The target was a putative PIN-family toxin component of an archaeal toxin-antitoxin system.

Target sequence: MDANTILSGLFFRGNERALLLRSLEGELALVFAEDVIEEVYTVLQDSFAEHPDLPTALRFLETIFEAGELVARREYRAEVEGWARRMRDHKDAPLAAASVVAEVDALVTGDKDLLVLKQIGTIPILRTKELLEHIDGRSKVP

Starting nanobody, numbered sequentially along the chain: DVQLQASGGGSVQAGGSLRLSCVASQNVSRFLALGWYRQVPGSQRERVALILGSSTYYAGSVEGRFTISRDNAKNSIYLQMNNLKPEDSAVYYCRAARYNSYWGQGTQVTVSS

Modelled complex:
Amino acid sequence: MDANTILSGLFFRGNERALLLRSLEGELALVFAEDVIEEVYTVLQDSFAEHPDLPTALRFLETIFEAGELVARREYRAEVEGWARRMRDHKDAPLAAASVVAEVDALVTGDKDLLVLKQIGTIPILRTKELLEHIDGRSKVP
Amino acid sequence: DVQLQASGGGSVQAGGSLRLSCVASQNVSRFLALGWYRQVPGSQRERVALILGSSTYYAGSVEGRFTISRDNAKNSIYLQMNNLKPEDSAVYYCRAARYNSYWGQGTQVTVSS
């Protein structure tokens, strides 16, 4: 998951929050890159420090991170430079590198620069709604 | 506890075809992700094909030659491999996943020049 998707799920009702809750219900396993975790906390501190819901959001965030899997920077940092050269926006390189190293089944993002790629290797790049449709369609098929 | 049994490997000459099968002990419709992976000794395992929900995805090296499918009635996942090349030689593993991942034991594919 990218940082903006996590942040949207913390503060707003919608698909992003629904996906976070599905992880807590054991419907899927979320994987978080260390760089994404750091970005989420940085944005919370810099942009949401005075938000009245911040304490509740932080408790929710910590529960989400405890239920998921962390990919430490040391596991993917060797691949970041290679991905940065292949991508127009080098800021996406850590997320791409972590996704490949962790062998994730999908990369969930709202970033149009990533979405236009459609996939990285065999890793589909999906909007949150698309992933939820896969989960719900599979759950509703007899 | 889900068990996967992979089969269908063997030896074939370049340009040939093989169909791999993977039988699950539980209904494969319960899983979010179904995939085939391959590994050559001394190299990292790579995913060659994925079913995610109703969509399929392939590694570039096998696209157009390999087809992943499932048969929910038989609790099975398949990999149809056409126009095989020597570089396709590997041990092939099936995988089924929702929250946890479950792996088959592997089946050897050997493609001769």

Every structure and binding outcome here was computed rather than measured.

The first trial combined F31R, Y57H and Y99L, and this binder was predicted to bind less avidly than the starting design. The binder's Tyr99 had rested against the target's Gly26, Leu28 and Ala29 while hydrogen bonding to the Ala67 backbone, a bond that a leucine side chain cannot make. That loss may have mattered, but the variant could not be placed reliably, so its contacts were unknown.

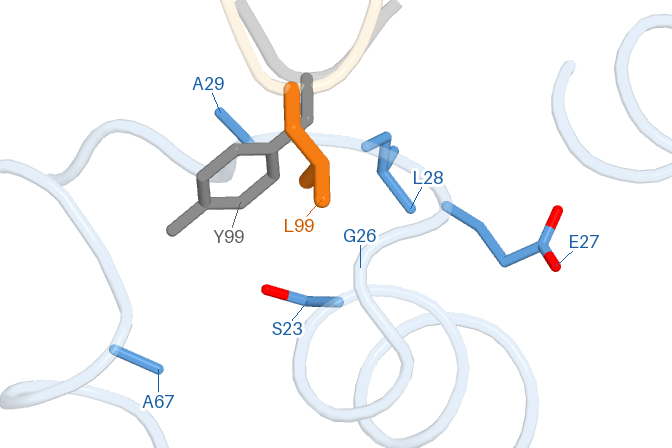
Y99L is overlaid on the earlier pose near target Gly26, Leu28, Ala29 and Ala67, with the old side chain gray, the new one orange and target residues blue. Only one of the repeated predictions is pictured each time, with dashes for its possible hydrogen bonds; some don't hold up in repeat predictions, and the text doesn't count them.

With A33Y, L52Q and Y99L in place, the prediction left the starting design as the better binder. The binder's small Ala33 had sat against target Asp105, and its Leu52 against target His134. Crowding at the former or a lost hydrophobic contact at the latter was plausible, though again no trustworthy pose emerged.

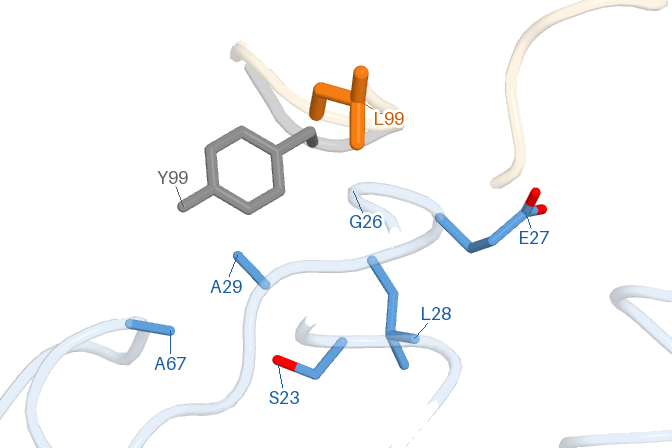
Y99L is superimposed on the earlier pose beside target Gly26, Leu28 and Ala67.

As a result of F31L and A59S, predicted affinity decreased. The binder's Phe31 had no lasting contact with the target, and its Ala59 only grazed target Thr122. The variant's placement was uncertain, and the old contacts did not explain the drop.

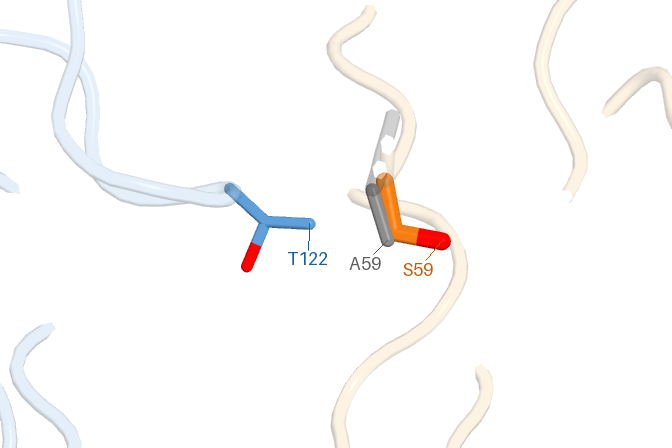
A59S is shown beside target Thr122.

Swapping in F31L, A59T and R95L gave a weaker predicted binder. The binder's Arg95 had formed a salt bridge with target Asp105, which uncharged leucine could not replace. This was a likely cost, but the accompanying mutations and an unresolved pose left the cause open.

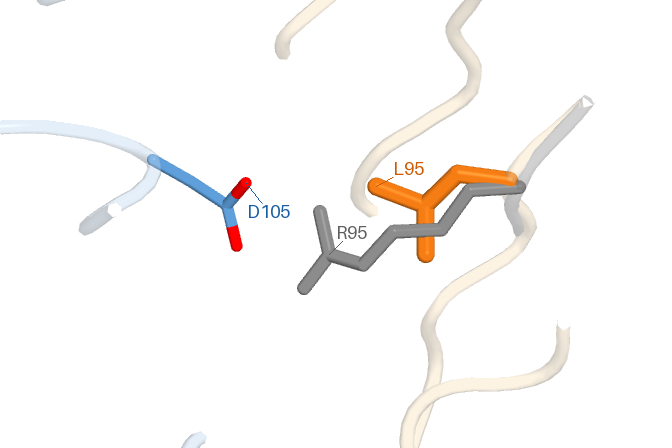
R95L is laid onto the earlier pose next to target Asp105.

For the F31Y and L50H variant, predicted affinity stayed about level, so the starting design remained the running best. Binder position 31 still made no stable contact. Where Leu50 had leaned on target Pro124, His50 lay against target Asp105 and Thr122 and hydrogen bonded to the Asp105 backbone. The binder's Tyr57 also reached target Thr122, while its Arg45 lost a salt bridge to target Glu103, so gains and losses may have cancelled.

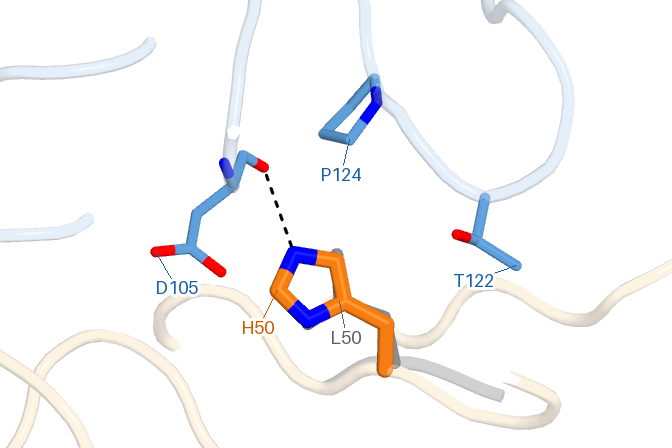
L50H is shown with target Asp105, Thr122 and Pro124.

Following S54N, A97R and Y99R, the modelled complex was more stable, and this variant became the running best. In the binder's CDR3 loop, Ala97 had made no consistent contact, whereas Arg97 formed salt bridges with target Glu69 and Asp105. Arg99 preserved the tyrosine's contacts and added a hydrogen bond to the target's Ser23 backbone. Asn54, like the serine before it, merely brushed target His134. Long, positive side chains seemed to suit this acidic surface, although no mutation was tested alone.

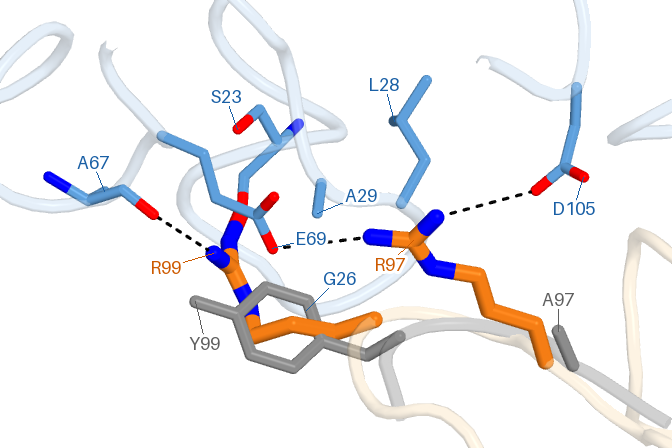
Y99R and A97R are shown among target Ser23, Ala67, Glu69 and Asp105.

The binder with S29D and L52F added was expected to bind far more avidly than the running best, and both were carried forward. In CDR1, Ser29 had hardly reached target Arg138, but Asp29 formed a salt bridge with it and hydrogen bonded to target Ser139. In CDR2, Phe52 kept the leucine's contact with target His134 and spread across Asp105, Ala106, Pro124, Leu126 and Leu131. The charge pairing, the broad ring on a largely hydrophobic patch, or both could have driven the gain.

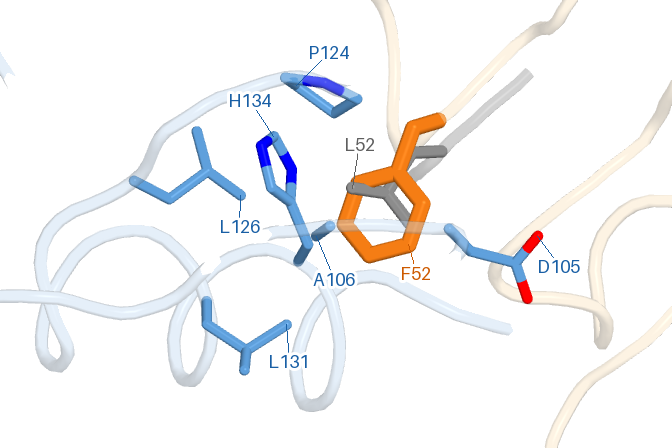
L52F is shown with target Asp105, Ala106, Pro124, Leu126, Leu131 and His134.

When L50I and Y57H went in, the running best remained by far the better predicted binder. Ile50 touched target Asp105 and Thr122 instead of Pro124. His57 retained the tyrosine's neighbours and even added a hydrogen bond to target Gln119. Elsewhere, however, backbone hydrogen bonds vanished between binder Asp29 and target Ser139, and between binder Arg47 and target Glu103, suggesting a wider disturbance of the fit.

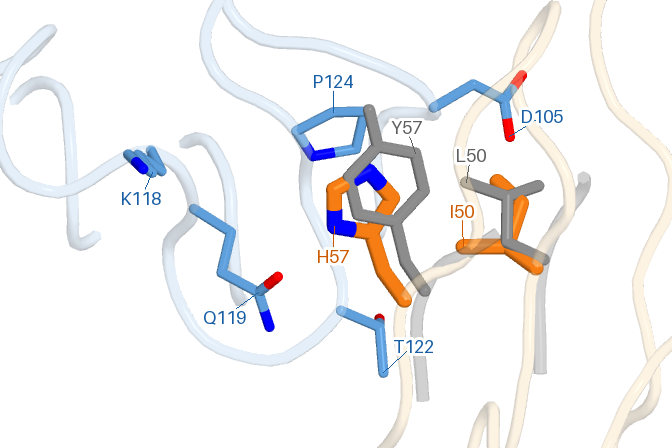
Y57H and L50I are shown near target Asp105, Gln119, Thr122 and Pro124.

As a result of R30F alone, computed affinity increased, giving a new running best. The binder's Arg30 had lain along target Ser139 and Val141, while Phe30 settled against Lys140, Val141 and Pro142 at the target's C-terminal end. The binder's Gln26 and Asn27 also gained contacts with this tail, although its Asp29 gave up a hydrogen bond. A neutral ring probably suited the valine and proline, and the nearby positive charges, better than arginine did.

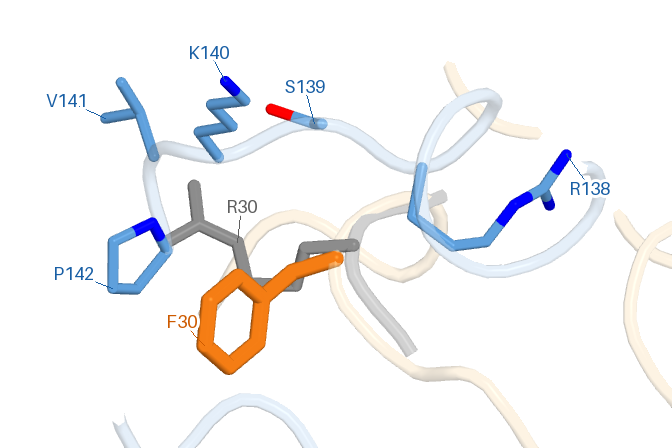
R30F is shown along the target stretch from Arg138 to Pro142.

Swapping in R99K left the design predicted to bind much like the running best, and arginine was kept. Lys99 still lay against target Gly26 and Leu28 but lacked the arginine's hydrogen bonds to the target backbone at Ser23, Leu28 and Ala67. Those bonds apparently added little so long as a long, positive side chain occupied the site.

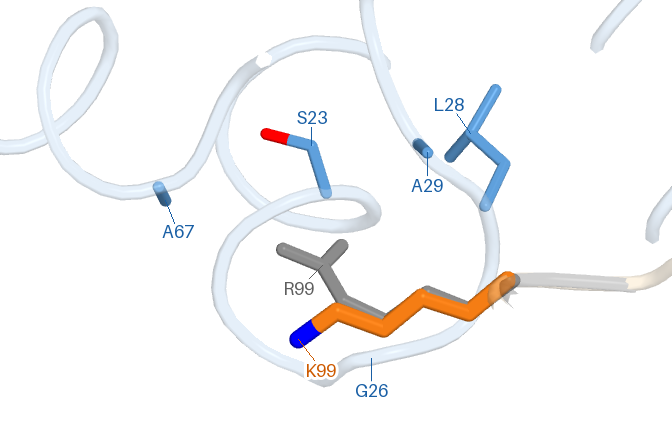
R99K is shown near target Ser23, Gly26, Leu28 and Ala67.

For the D29Y and F30W variant, predicted affinity fell relative to the running best. The binder's Tyr29 still touched target Arg138, but the aspartate's salt bridge and its hydrogen bonds to target Ser139 were gone. Trp30 only skimmed target Arg138 and Ser139, abandoning the phenylalanine's contacts further along the tail. Together, the bulkier rings seemed to fit this stretch poorly, despite new bonds elsewhere.

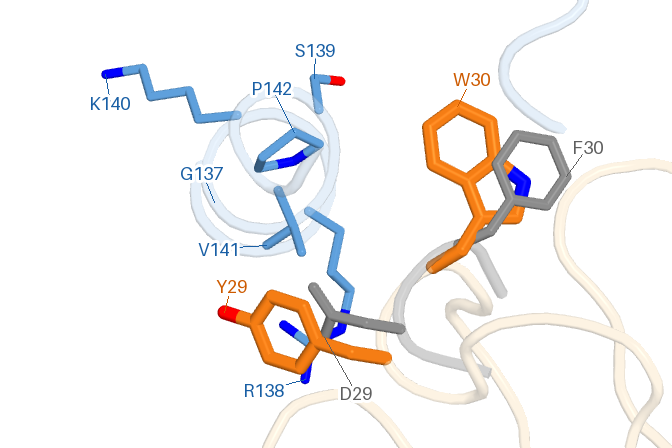
D29Y and F30W are shown beside the target stretch from Gly137 to Pro142.

Following L50K, the complex was predicted to be less stable. The binder's Leu50 by now rested on both Asp105 and Pro124 of the target. Lys50 hydrogen bonded to the target backbone at Asp105 and Thr122 but left Pro124, and the binder's Tyr37 lost touch with target Glu103. The new bonds may not have repaid the cost of taking a charged group out of water.

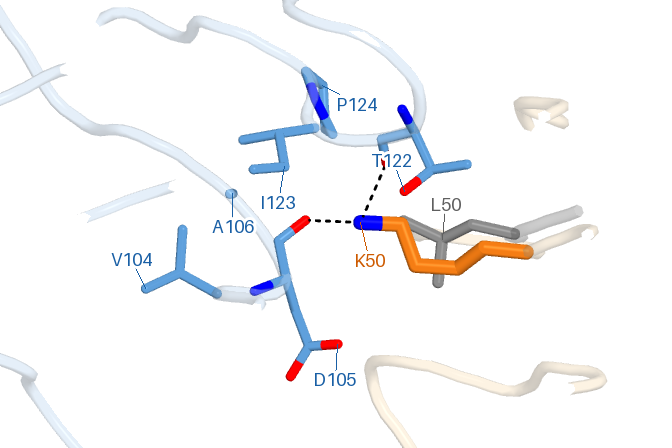
L50K is shown among target Asp105, Thr122 and Pro124.

The binder with L50V was expected to bind less avidly than the running best. The shorter valine reached neither Asp105 nor Pro124 on the target and only grazed Thr122. Every replacement for binder Leu50 had lost the Pro124 contact, suggesting that leucine's shape fitted well, though the earlier tie with histidine implied that the loss could be offset.

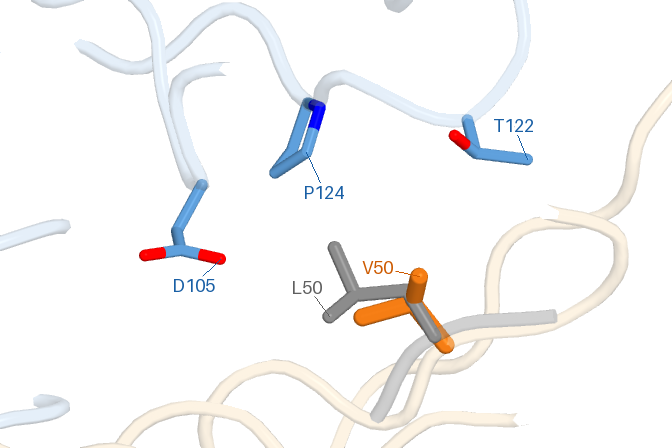
L50V is shown with target Asp105, Thr122 and Pro124.

With L32H and A33M introduced, the running best was predicted to be the better binder by a wide margin. The binder's Leu32 had nestled against target Ile135 and Arg138, and its Ala33 against target Asp105. The variant had no dependable pose, so added polarity at 32 and added bulk at 33 remained only possible causes.

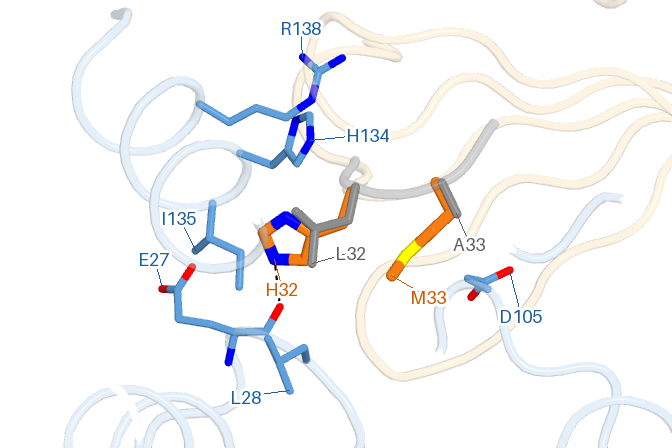
L32H and A33M are shown near target Asp105, Ile135 and Arg138.

As a result of N54W, predicted affinity decreased sharply. In the running best, the binder's Asn54 hydrogen bonded to target Arg138. Trp54 traded that bond for contact with target His134, and the binder also lost contacts with target Ser139 and Glu103. The large ring probably both removed a useful polar link and shifted the surrounding interface.

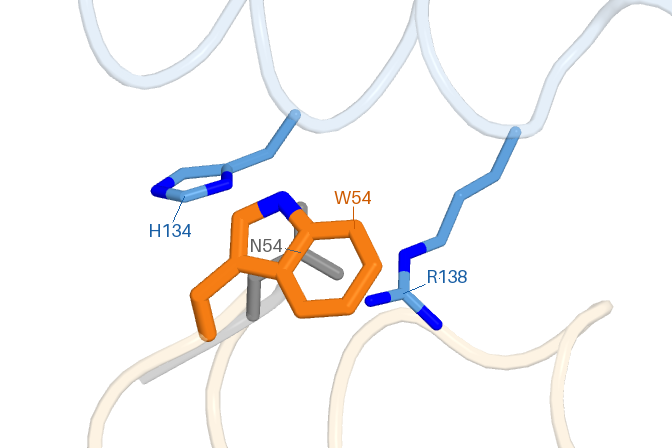
N54W is shown beside target His134 and Arg138.

The best design overall carried S29D, R30F, L52F, S54N, A97R and Y99R. It was predicted to bind far better than the starting nanobody, and its interface was modelled with confidence.

Final sequence: DVQLQASGGGSVQAGGSLRLSCVASQNVDFFLALGWYRQVPGSQRERVALIFGNSTYYAGSVEGRFTISRDNAKNSIYLQMNNLKPEDSAVYYCRARRRNSYWGQGTQVTVSS

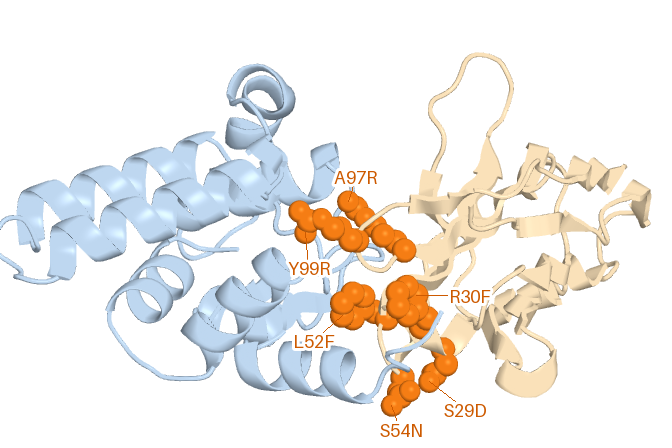
The whole final complex is shown with the target pale blue, the binder pale orange and the side chains that differ from the start as orange spheres.

For this target, the predictions favored a binder that met the acidic surface with positive charge. Binder Arg47 and Arg95 paired with target Asp105, Arg97 with target Glu69, and Arg98 with target Glu27, while either arginine or lysine served at binder position 99. They also favored hydrophobic cover around target Pro124, supplied by the binder's Leu50, Phe52 and Tyr57. Along the target's tail, they preferred an acidic residue at binder position 29 and a compact hydrogen-bonding one at 54, both facing target Arg138, with phenylalanine at 30 against target Val141 and Pro142.

The predictions disfavored lysine or valine at binder position 50 and tryptophan at 54. On the less direct evidence of combined mutations, they also argued against larger rings at 29 and 30, bulk at 33, and giving up Leu32 or Arg95.